Edits to a minibinder against a bacterial DUF6265 domain-containing protein

Target, a DUF6265 domain-containing protein: MNQCRVATLILAVLLTGLTWSAEPRTEHTYQLEPDEIRPAATIDDASWLVGSWSGTAFGQNFEEVWNAPSAGTMIGLFKLYGDDGVAFYELLLLSVEDGTLSLKVKHFSPDFSAWEEKGDYVNFRLVGKEQDALHFGGISFYKRGDDAIDGYIVMKSGEDTTEHHLKYERRSSIHTD

Starting binder: SKRQEAIELFAEAYRKFRKSRGSSSKKSLDDFDGDGDNDFYIFLLMRLANFLSNGMSPEDVEAMLAAL

Modelled complex:
């Protein structure tokens, strides 16, 4: 496919208020070519991720927490665990880089030893944005009302590309009153 | 436990993979090209997910990772 044609589609979508220029990767996940223009976004576009969440993924339990935006960023934590303990932790950072959202991830073992070197991290950049969804390259989050999120991550197995569903449920709020 | 030993083998394989990339850590994991870090990271994540879902001995995990 011609990259100029894809760039034209991105511009037209932005002008009409539609932000879909990304190509489907699986039923719920998306991708862009490396040189394609990414959707414009601000940190407030991710504000619906704020809060304390629990759910299931990979036959395990998880917890994920996001603080409200401050200093132009959102910081979060992820823990995957089962009956015999924690598998790993993640430190999560959402920020705006080059006019779009960047989701950075670092991984830690149960003893807190880092998986990435100090200057290294996994980075998922935004490829699509909808009223009720944020699509990062190969990872999509869908807002399902105020108290649920459907997350999807692309999975590859030989020639087959599938996805894994992460079902988020908001944990009960701690009321201050 | 044998499960926890297997998870530690995955963590070590992941560290080796990240180290072998060198200091090109600015590369996005959402790169398209199929040979990029995104696809290999997602591939390793899928293998870890399969292990967590189905259970494998540390020996099975080590053999699988050695084949990569």
């Amino acid at each position: 496919m011609n990259q100029c044609r894809v760039a034209t589609l991105i511009l037209a979508v932005l002008l009409t208020g539609l932000t879909w220029s990304a190509e489907p990767r699986t039923e719920h996940t998306y991708q862009l070519e490396p040189d394609e223009i990414r959707p414009a976004a601000t940190i407030d576009d991710a504000s619906w991720l704020v809060g304390s969440w629990s759910g299931t993924a990979f036959g395990q339990n998880f917890e994920e927490v996001w603080n409200a935006p401050s200093a132009g960023t959102m910081i979060g934590l992820f823990k995957l665990y089962g009956d015999d303990g924690v598998a790993f932790y993640e430190l999560l950072l959402l920020s705006v880089e080059d006019g779009t959202l960047s989701l950075k991830v670092k991984h830690f073992s149960p003893d807190f030893s880092a998986w990435e070197e100090k200057g290294d991290y996994v980075n998922f950049r935004l490829v699509g944005k909808e009223q009720d969804a944020l699509h990062f390259g190969g990872i999509s989050f869908y807002k399902r009302g105020d108290d649920a999120i459907d997350g999807y991550i692309v999975m590859k197995s030989g020639e087959d590309t599938t996805e894994h569903h992460l079902k988020y449920e908001r944990r009960s709020s701690i009321h201050t009153d | 436990s044998k499960r926890q030993e297997a998870i530690e083998l995955f963590a070590e394989a992941y560290r080796k993979f990240r180290k072998s990339r060198g200091s090109s850590s600015k590369k996005s994991l959402d790169d398209f090209d199929g040979d990029g870090d995104n696809d290999f990271y997602i591939f390793l994540l899928m293998r870890l997910a399969n292990f967590l879902s189905n259970g494998m001995s540390p020996e099975d995990v080590e053999a699988m990772l050695a084949a990569l």

Every structure and every conclusion about binding here comes from computational prediction, not from measurement.

Round 1. With Y14K+F32M, the predicted association of the binder with the target deteriorates. In the starting design, Y14 on the binder's helix 1 lies against target W115 and E116 and hydrogen bonds to E116, while the loop residue F32 rests on target Q31. The variant cannot be placed reliably on the target, so its contacts are unknown. Losing a broad aromatic face at either position could be responsible. The starting design remains the baseline.

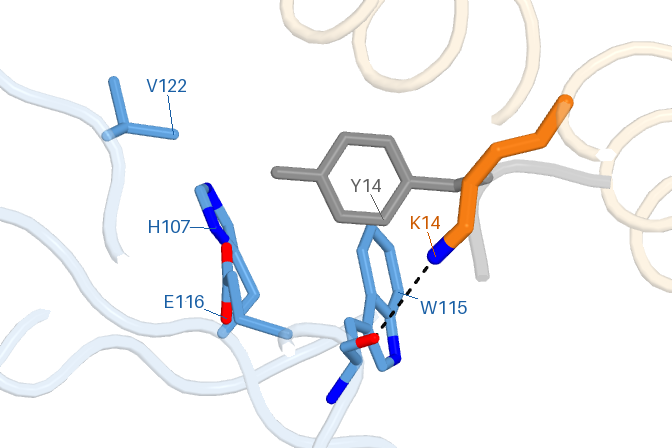
Y14K with target H107, W115, E116 and V122, showing the old side chain in gray, the new one in orange and the target's residues in blue. The close-ups each come from a single predicted structure, whose polar contacts are dashed; the text counts only contacts that most of the models share.

Round 2. Consider F43E+L52D. Relative to the baseline, the computed affinity is raised by a large margin. Both positions are on helix 3, where F43 only grazed target K156 and L52 lay against target Q60. Neither new acid keeps a consistent contact. The binder settles differently, however: R3 gains a hydrogen bond to the backbone of target V86, R15 gains one to the backbone of target W115, and L45 reaches the W115 side chain. Contacts with target A87, V154 and the F58 backbone are lost. The gain may come from this repositioning, but the contacts do not show which edit drives it. Both edits enter the baseline.

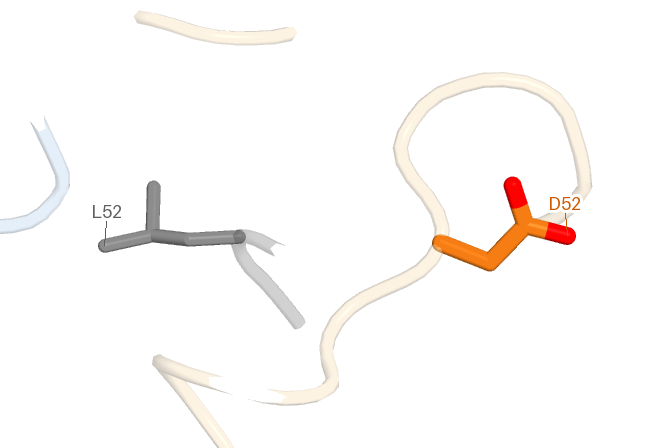
L52D, with the old binder laid onto the new pose and no target residue near enough to be drawn.

Round 3. The short version for R18Q+I42L: likely much worse binding, by prediction. R18 on helix 1 formed a salt bridge with target D120 and a hydrogen bond to the backbone of target Y121. The shorter, neutral glutamine keeps neither. On helix 3, leucine at position 42 retains the contact with target I153 and exchanges M155 for V154. The lost charge pair is the more plausible cause, although the edits are not tested separately. The baseline stands.

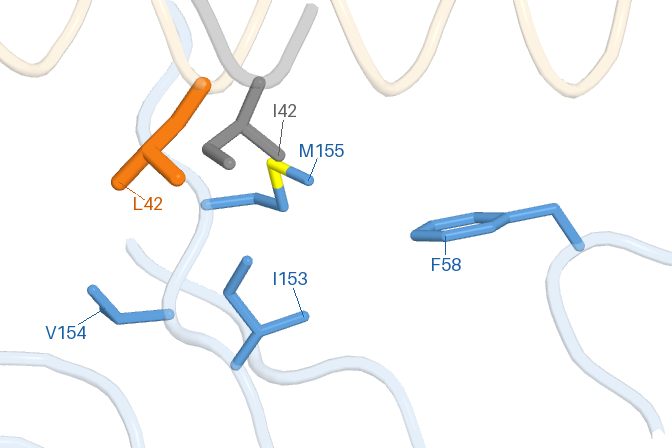
I42L with target F58, I153, V154 and M155.

Round 4. The L29M+I42F variant is predicted to gain affinity for the target. Position 29, on helix 2, stays peripheral, brushing target Y121 and N123 as leucine and N123 and R125 as methionine. F42 preserves the isoleucine's contacts with target I153 and M155 and adds F124. A larger nonpolar ring probably covers this hydrophobic strand surface more fully, though a contribution from M29 cannot be excluded. Both edits are carried forward.

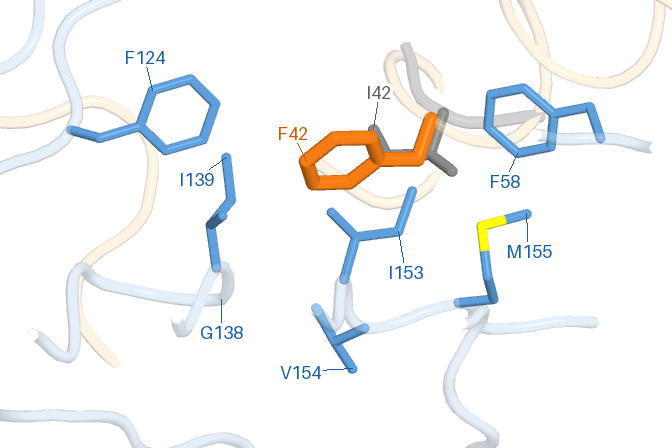
I42F with target residues including F124, I153, V154 and M155.

Round 5. With G22R+M46N, the modelled association weakens. The loop residue G22 had no lasting contact, and arginine there only skims target G119 and D120. M46 on helix 3 lay across target F58 and M155, whereas asparagine meets M155 and K156 and leaves F58. A short polar amide is probably a poor substitute on this nonpolar patch. The binder also moves, so that S1 takes over from R3 at target D84 and R3 loses its bond to the G85 backbone. Neither edit is kept.

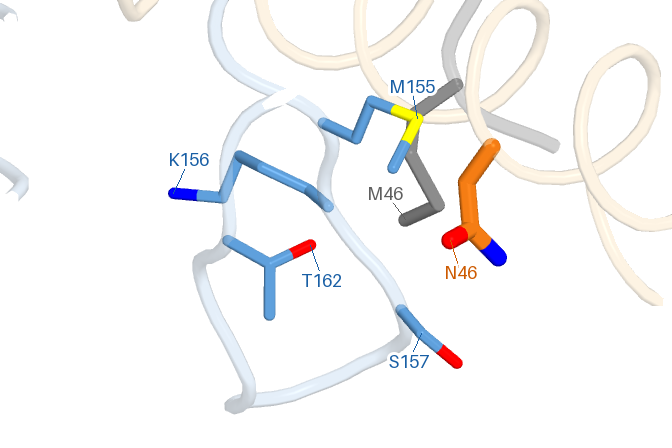
M46N with target M155, K156, S157 and T162, the old binder laid onto the new pose.

Round 6. Consider D39A+M46F. The predicted affinity falls far below that of the baseline. D39 on helix 3 formed salt bridges with target R25 and K156. Alanine sits against target V154, M155 and K156 but offers no countercharge. F46 touches target F58 and M155, just as methionine did. Elsewhere, binder N38 gains contacts with target F124 and G137, while binder F32 and S53 lose theirs with G137 and D84, respectively. Removing the acid from between basic residues is the likeliest explanation, but the bulkier F46 may also matter. The baseline is unchanged.

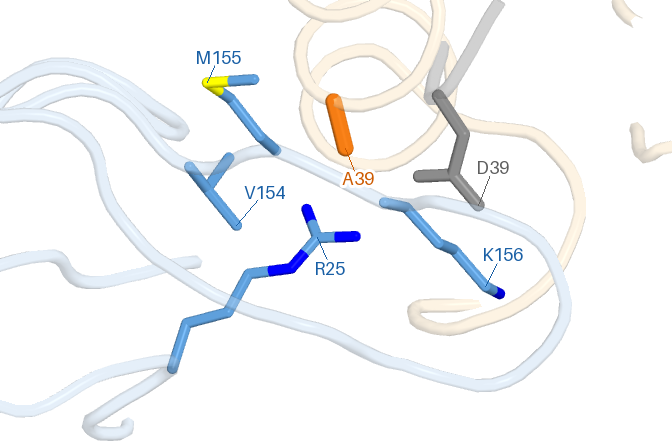
D39A with target R25, V154, M155 and K156.

Round 7. For R3Y+D31E, the prediction in brief is worse binding. R3, near the start of helix 1, hydrogen bonded to the backbone of target D84, G85 and V86. Tyrosine gives this up and leans on target Q60. D31 on helix 2 was hydrogen bonded to the backbone of target N123, while the longer glutamate merely brushes target P34. The binder is displaced, and R15 loses its bond to the target W115 backbone. Each edit removes backbone hydrogen bonds, so either could account for the decline, and both are dropped.

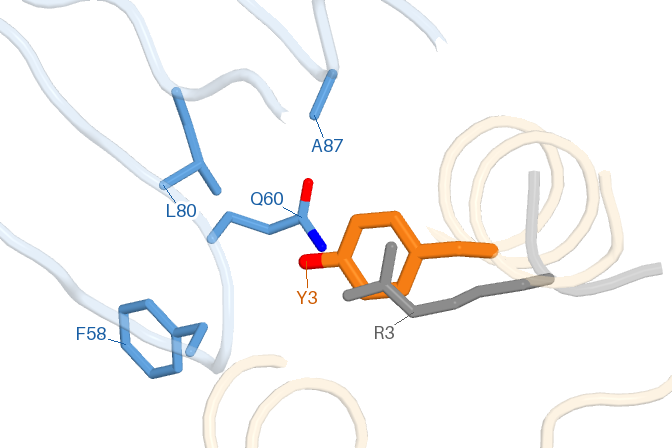
R3Y with target F58, Q60, L80 and A87, the old binder laid onto the new pose.

Round 8. The F32D+G34D variant is expected to lose affinity. Both edits lie in the loop before helix 3. In this baseline, F32 covers target V122, F124 and G137, a surface ill suited to a carboxylate, and D32 instead meets target P34. G34 made a main-chain hydrogen bond with target L32, whereas D34 only grazes target N123 and R125. The binder's position changes as well. Lost nonpolar coverage and an altered loop shape are both plausible causes. The baseline stays.

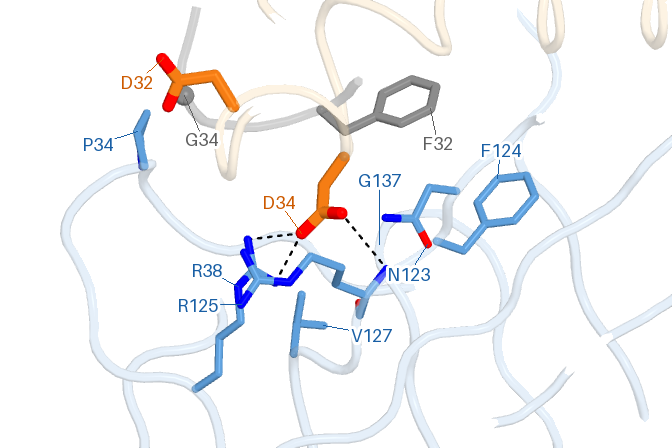
F32D+G34D with target residues including P34, N123, F124, R125 and G137, the old binder laid onto the new pose.

Round 9. With A49R+D52L, the computed association improves. A49 on helix 3 touched target F58 and made a backbone hydrogen bond with target Q60. Arginine stays on F58, extends to target M155 and H164, and hydrogen bonds to H164, which suits its long aliphatic stem and polar tip. Leucine, restored at position 52, meets target F58, Q60 and A87 where aspartate had no stable partner. As the binder resettles, R3 trades some backbone bonds for contacts with target Q60 and A87, and Q4 reaches target P110. Either edit may supply the gain, and the result cautions against crediting D52 for round 2. Both join the baseline.

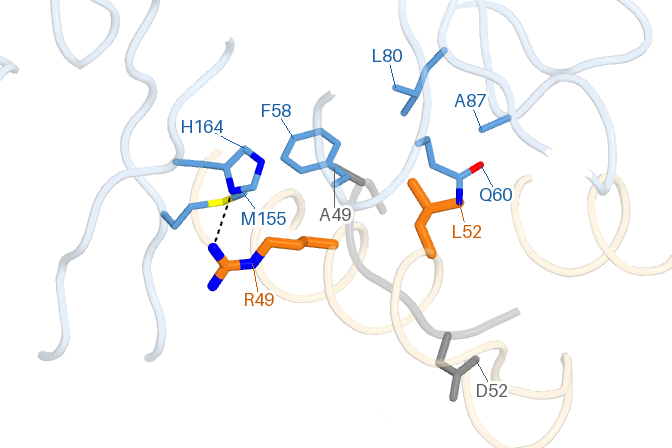
A49R+D52L with target F58, Q60, L80, A87, M155 and H164, the old binder laid onto the new pose.

Round 10. Consider R3Q+F10A. Against the baseline, the modelled affinity is lowered. R3 hydrogen bonded to target Q60 and the G85 backbone and lay along D84 and A87. Glutamine retains only the D84 contact. Further along helix 1, F10 rested on target W115, which alanine cannot reach. Binder Q4 also loses its hold on target P110 and D111. Both edits appear to loosen helix 1, and neither is adopted.

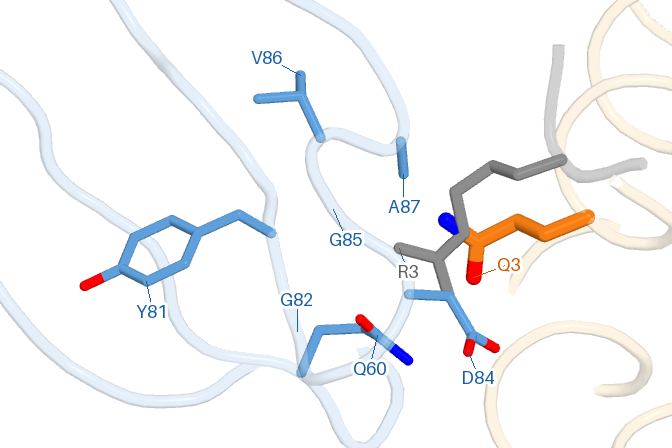
R3Q with target residues including Q60, D84, G85 and A87.

Round 11. In short, G34D+G36A is predicted to leave binding about the same. In this baseline, neither the loop residue G34 nor G36 on helix 3 contacts the target consistently. D34 lightly touches target N123 and R125, and A36 finds no partner. This tolerance points toward F32D as the costly edit in round 8, although G34 then had a backbone bond to lose. The baseline is retained.

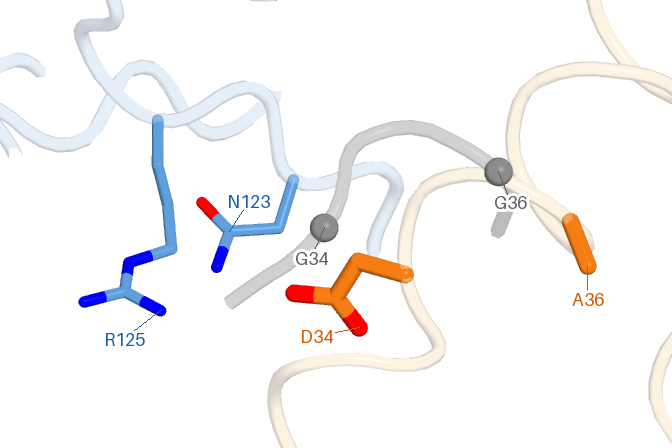
G34D+G36A with target N123 and R125, the old binder laid onto the new pose.

Round 12. The E8R+F42Y variant is computed to lose affinity. E8 on helix 1 hydrogen bonded to target S109 and S113, despite lying near the like charge of target D111. Arginine removes that repulsion but forms no persistent contact, and binder Q4 loses its bond to the D111 backbone. Y42 gains a hydrogen bond to the backbone of target G137 and a contact with M155, but gives up R25 and I153. The lost serine bonds or the altered seating of the ring could each explain the result. Both edits are discarded.

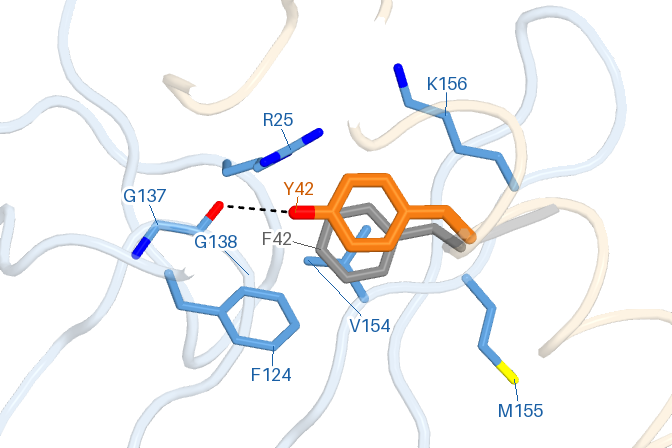
F42Y with target residues including R25, F124, G137, V154, M155 and K156.

Round 13. With E8H+F32Q, the predicted association declines. Histidine also fails to keep the bonds to target S109 and S113, and binder Q4 again loses target P110 and the D111 backbone. F32 by now only grazes target R125, and glutamine makes similarly faint contacts with target Y121, N123 and R125. With so little change in the loop's contacts, position 8 is the likelier source. The baseline stands.

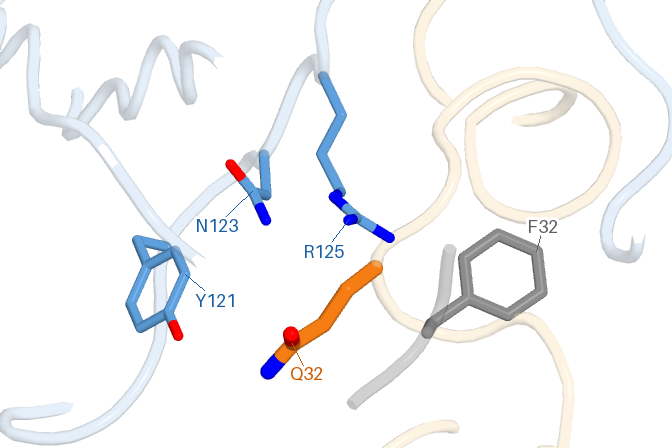
F32Q with target Y121, N123 and R125, the old binder laid onto the new pose.

Round 14. Consider E8G+E43D. The expected affinity is lower than the baseline's. Glycine has no side chain to offer target S109 and S113 and may destabilize helix 1, and binder Q4 lets go of target D111. E43, without a consistent partner when first introduced, lies along target K156 and S157 in this baseline and hydrogen bonds to the G158 backbone. Aspartate has the same charge but is a methylene shorter, and it only skims K156 and G158. Both edits may contribute, and neither is kept.

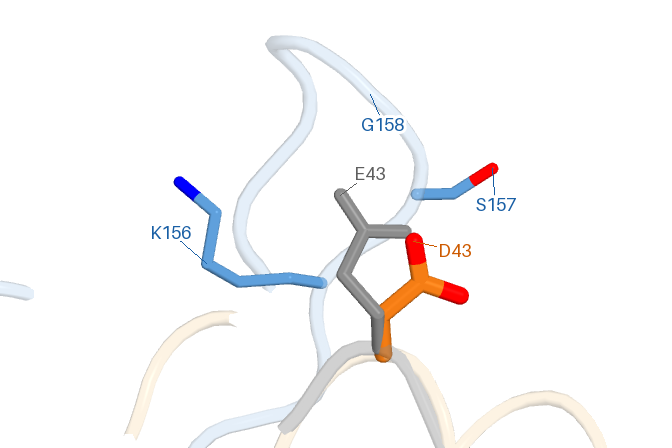
E43D with target K156, S157 and G158.

Round 15. The short version for E8K+D33V: the prediction is for worse binding. Lysine makes no lasting contact, so the bonds to target S109 and S113 disappear, as does binder Q4's hold on target D111. The loop residue D33 exchanges a backbone hydrogen bond with target R38 for a valine contact with R125. A new salt bridge from binder R3 to target D84 does not compensate. Position 8 is never edited alone, but the recurring losses suggest that its serine bonds matter more than the nearby like charge. The baseline is unchanged.

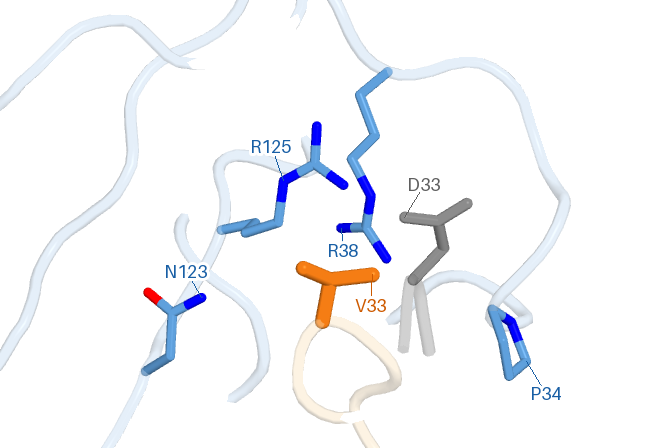
D33V with target P34, R38, N123 and R125, the old binder laid onto the new pose.

The best design overall is the one from round 9. It differs from the start by L29M+I42F+F43E+A49R, with position 52 back at leucine. It is predicted to bind far better than the starting design, and its interface is modelled with confidence.

Final binder: SKRQEAIELFAEAYRKFRKSRGSSSKKSMDDFDGDGDNDFYFELLMRLRNFLSNGMSPEDVEAMLAAL

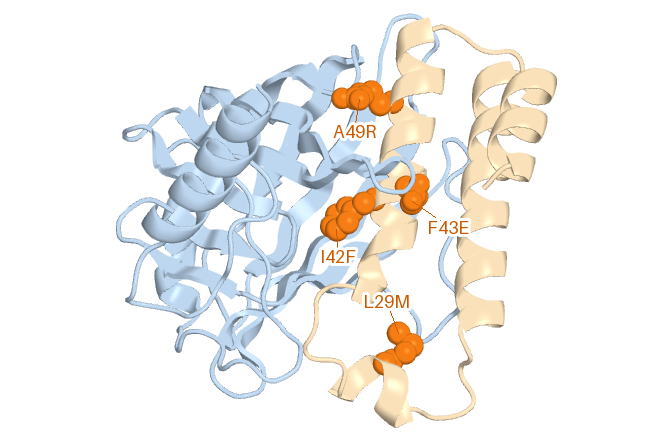
The whole final complex, with the target in pale blue, the binder in pale orange and the side chains that differ from the start as orange spheres.

The predictions favor a binder that engages this target mainly through helices 1 and 3, though the paired edits make each single-position preference an inference. On helix 3, they favor nonpolar bulk over the target's strands and the adjoining F58: phenylalanine at 42 for target F124, I153 and V154, methionine at 46 for M155, and leucine at 52 for F58 and A87. Arginine at 49 spans the same nonpolar patch and bonds to target H164. Acids suit the edge of this surface, with D39 pairing with target R25 and the longer E43 reaching the K156 to G158 stretch. Binder Y41, L45 and L48 also line the interface but are untested.

On helix 1, the predictions favor aromatic residues at 10 and 14 against target W115, arginine at 3 for target Q60 and the loop around G85, glutamate at 8 for target S109 and S113, and arginine at 18 for target D120. Binder positions 34 and 36 appear tolerant of modest changes, while no variant replacing F32 does well. The largest predicted losses accompany removal of the salt bridges at binder positions 18 and 39, making these the main changes to avoid. The predictions also disfavor shortening side chains that reach a target backbone, placing polar groups on the nonpolar patch, and giving up working hydrogen bonds to relieve an apparent charge clash.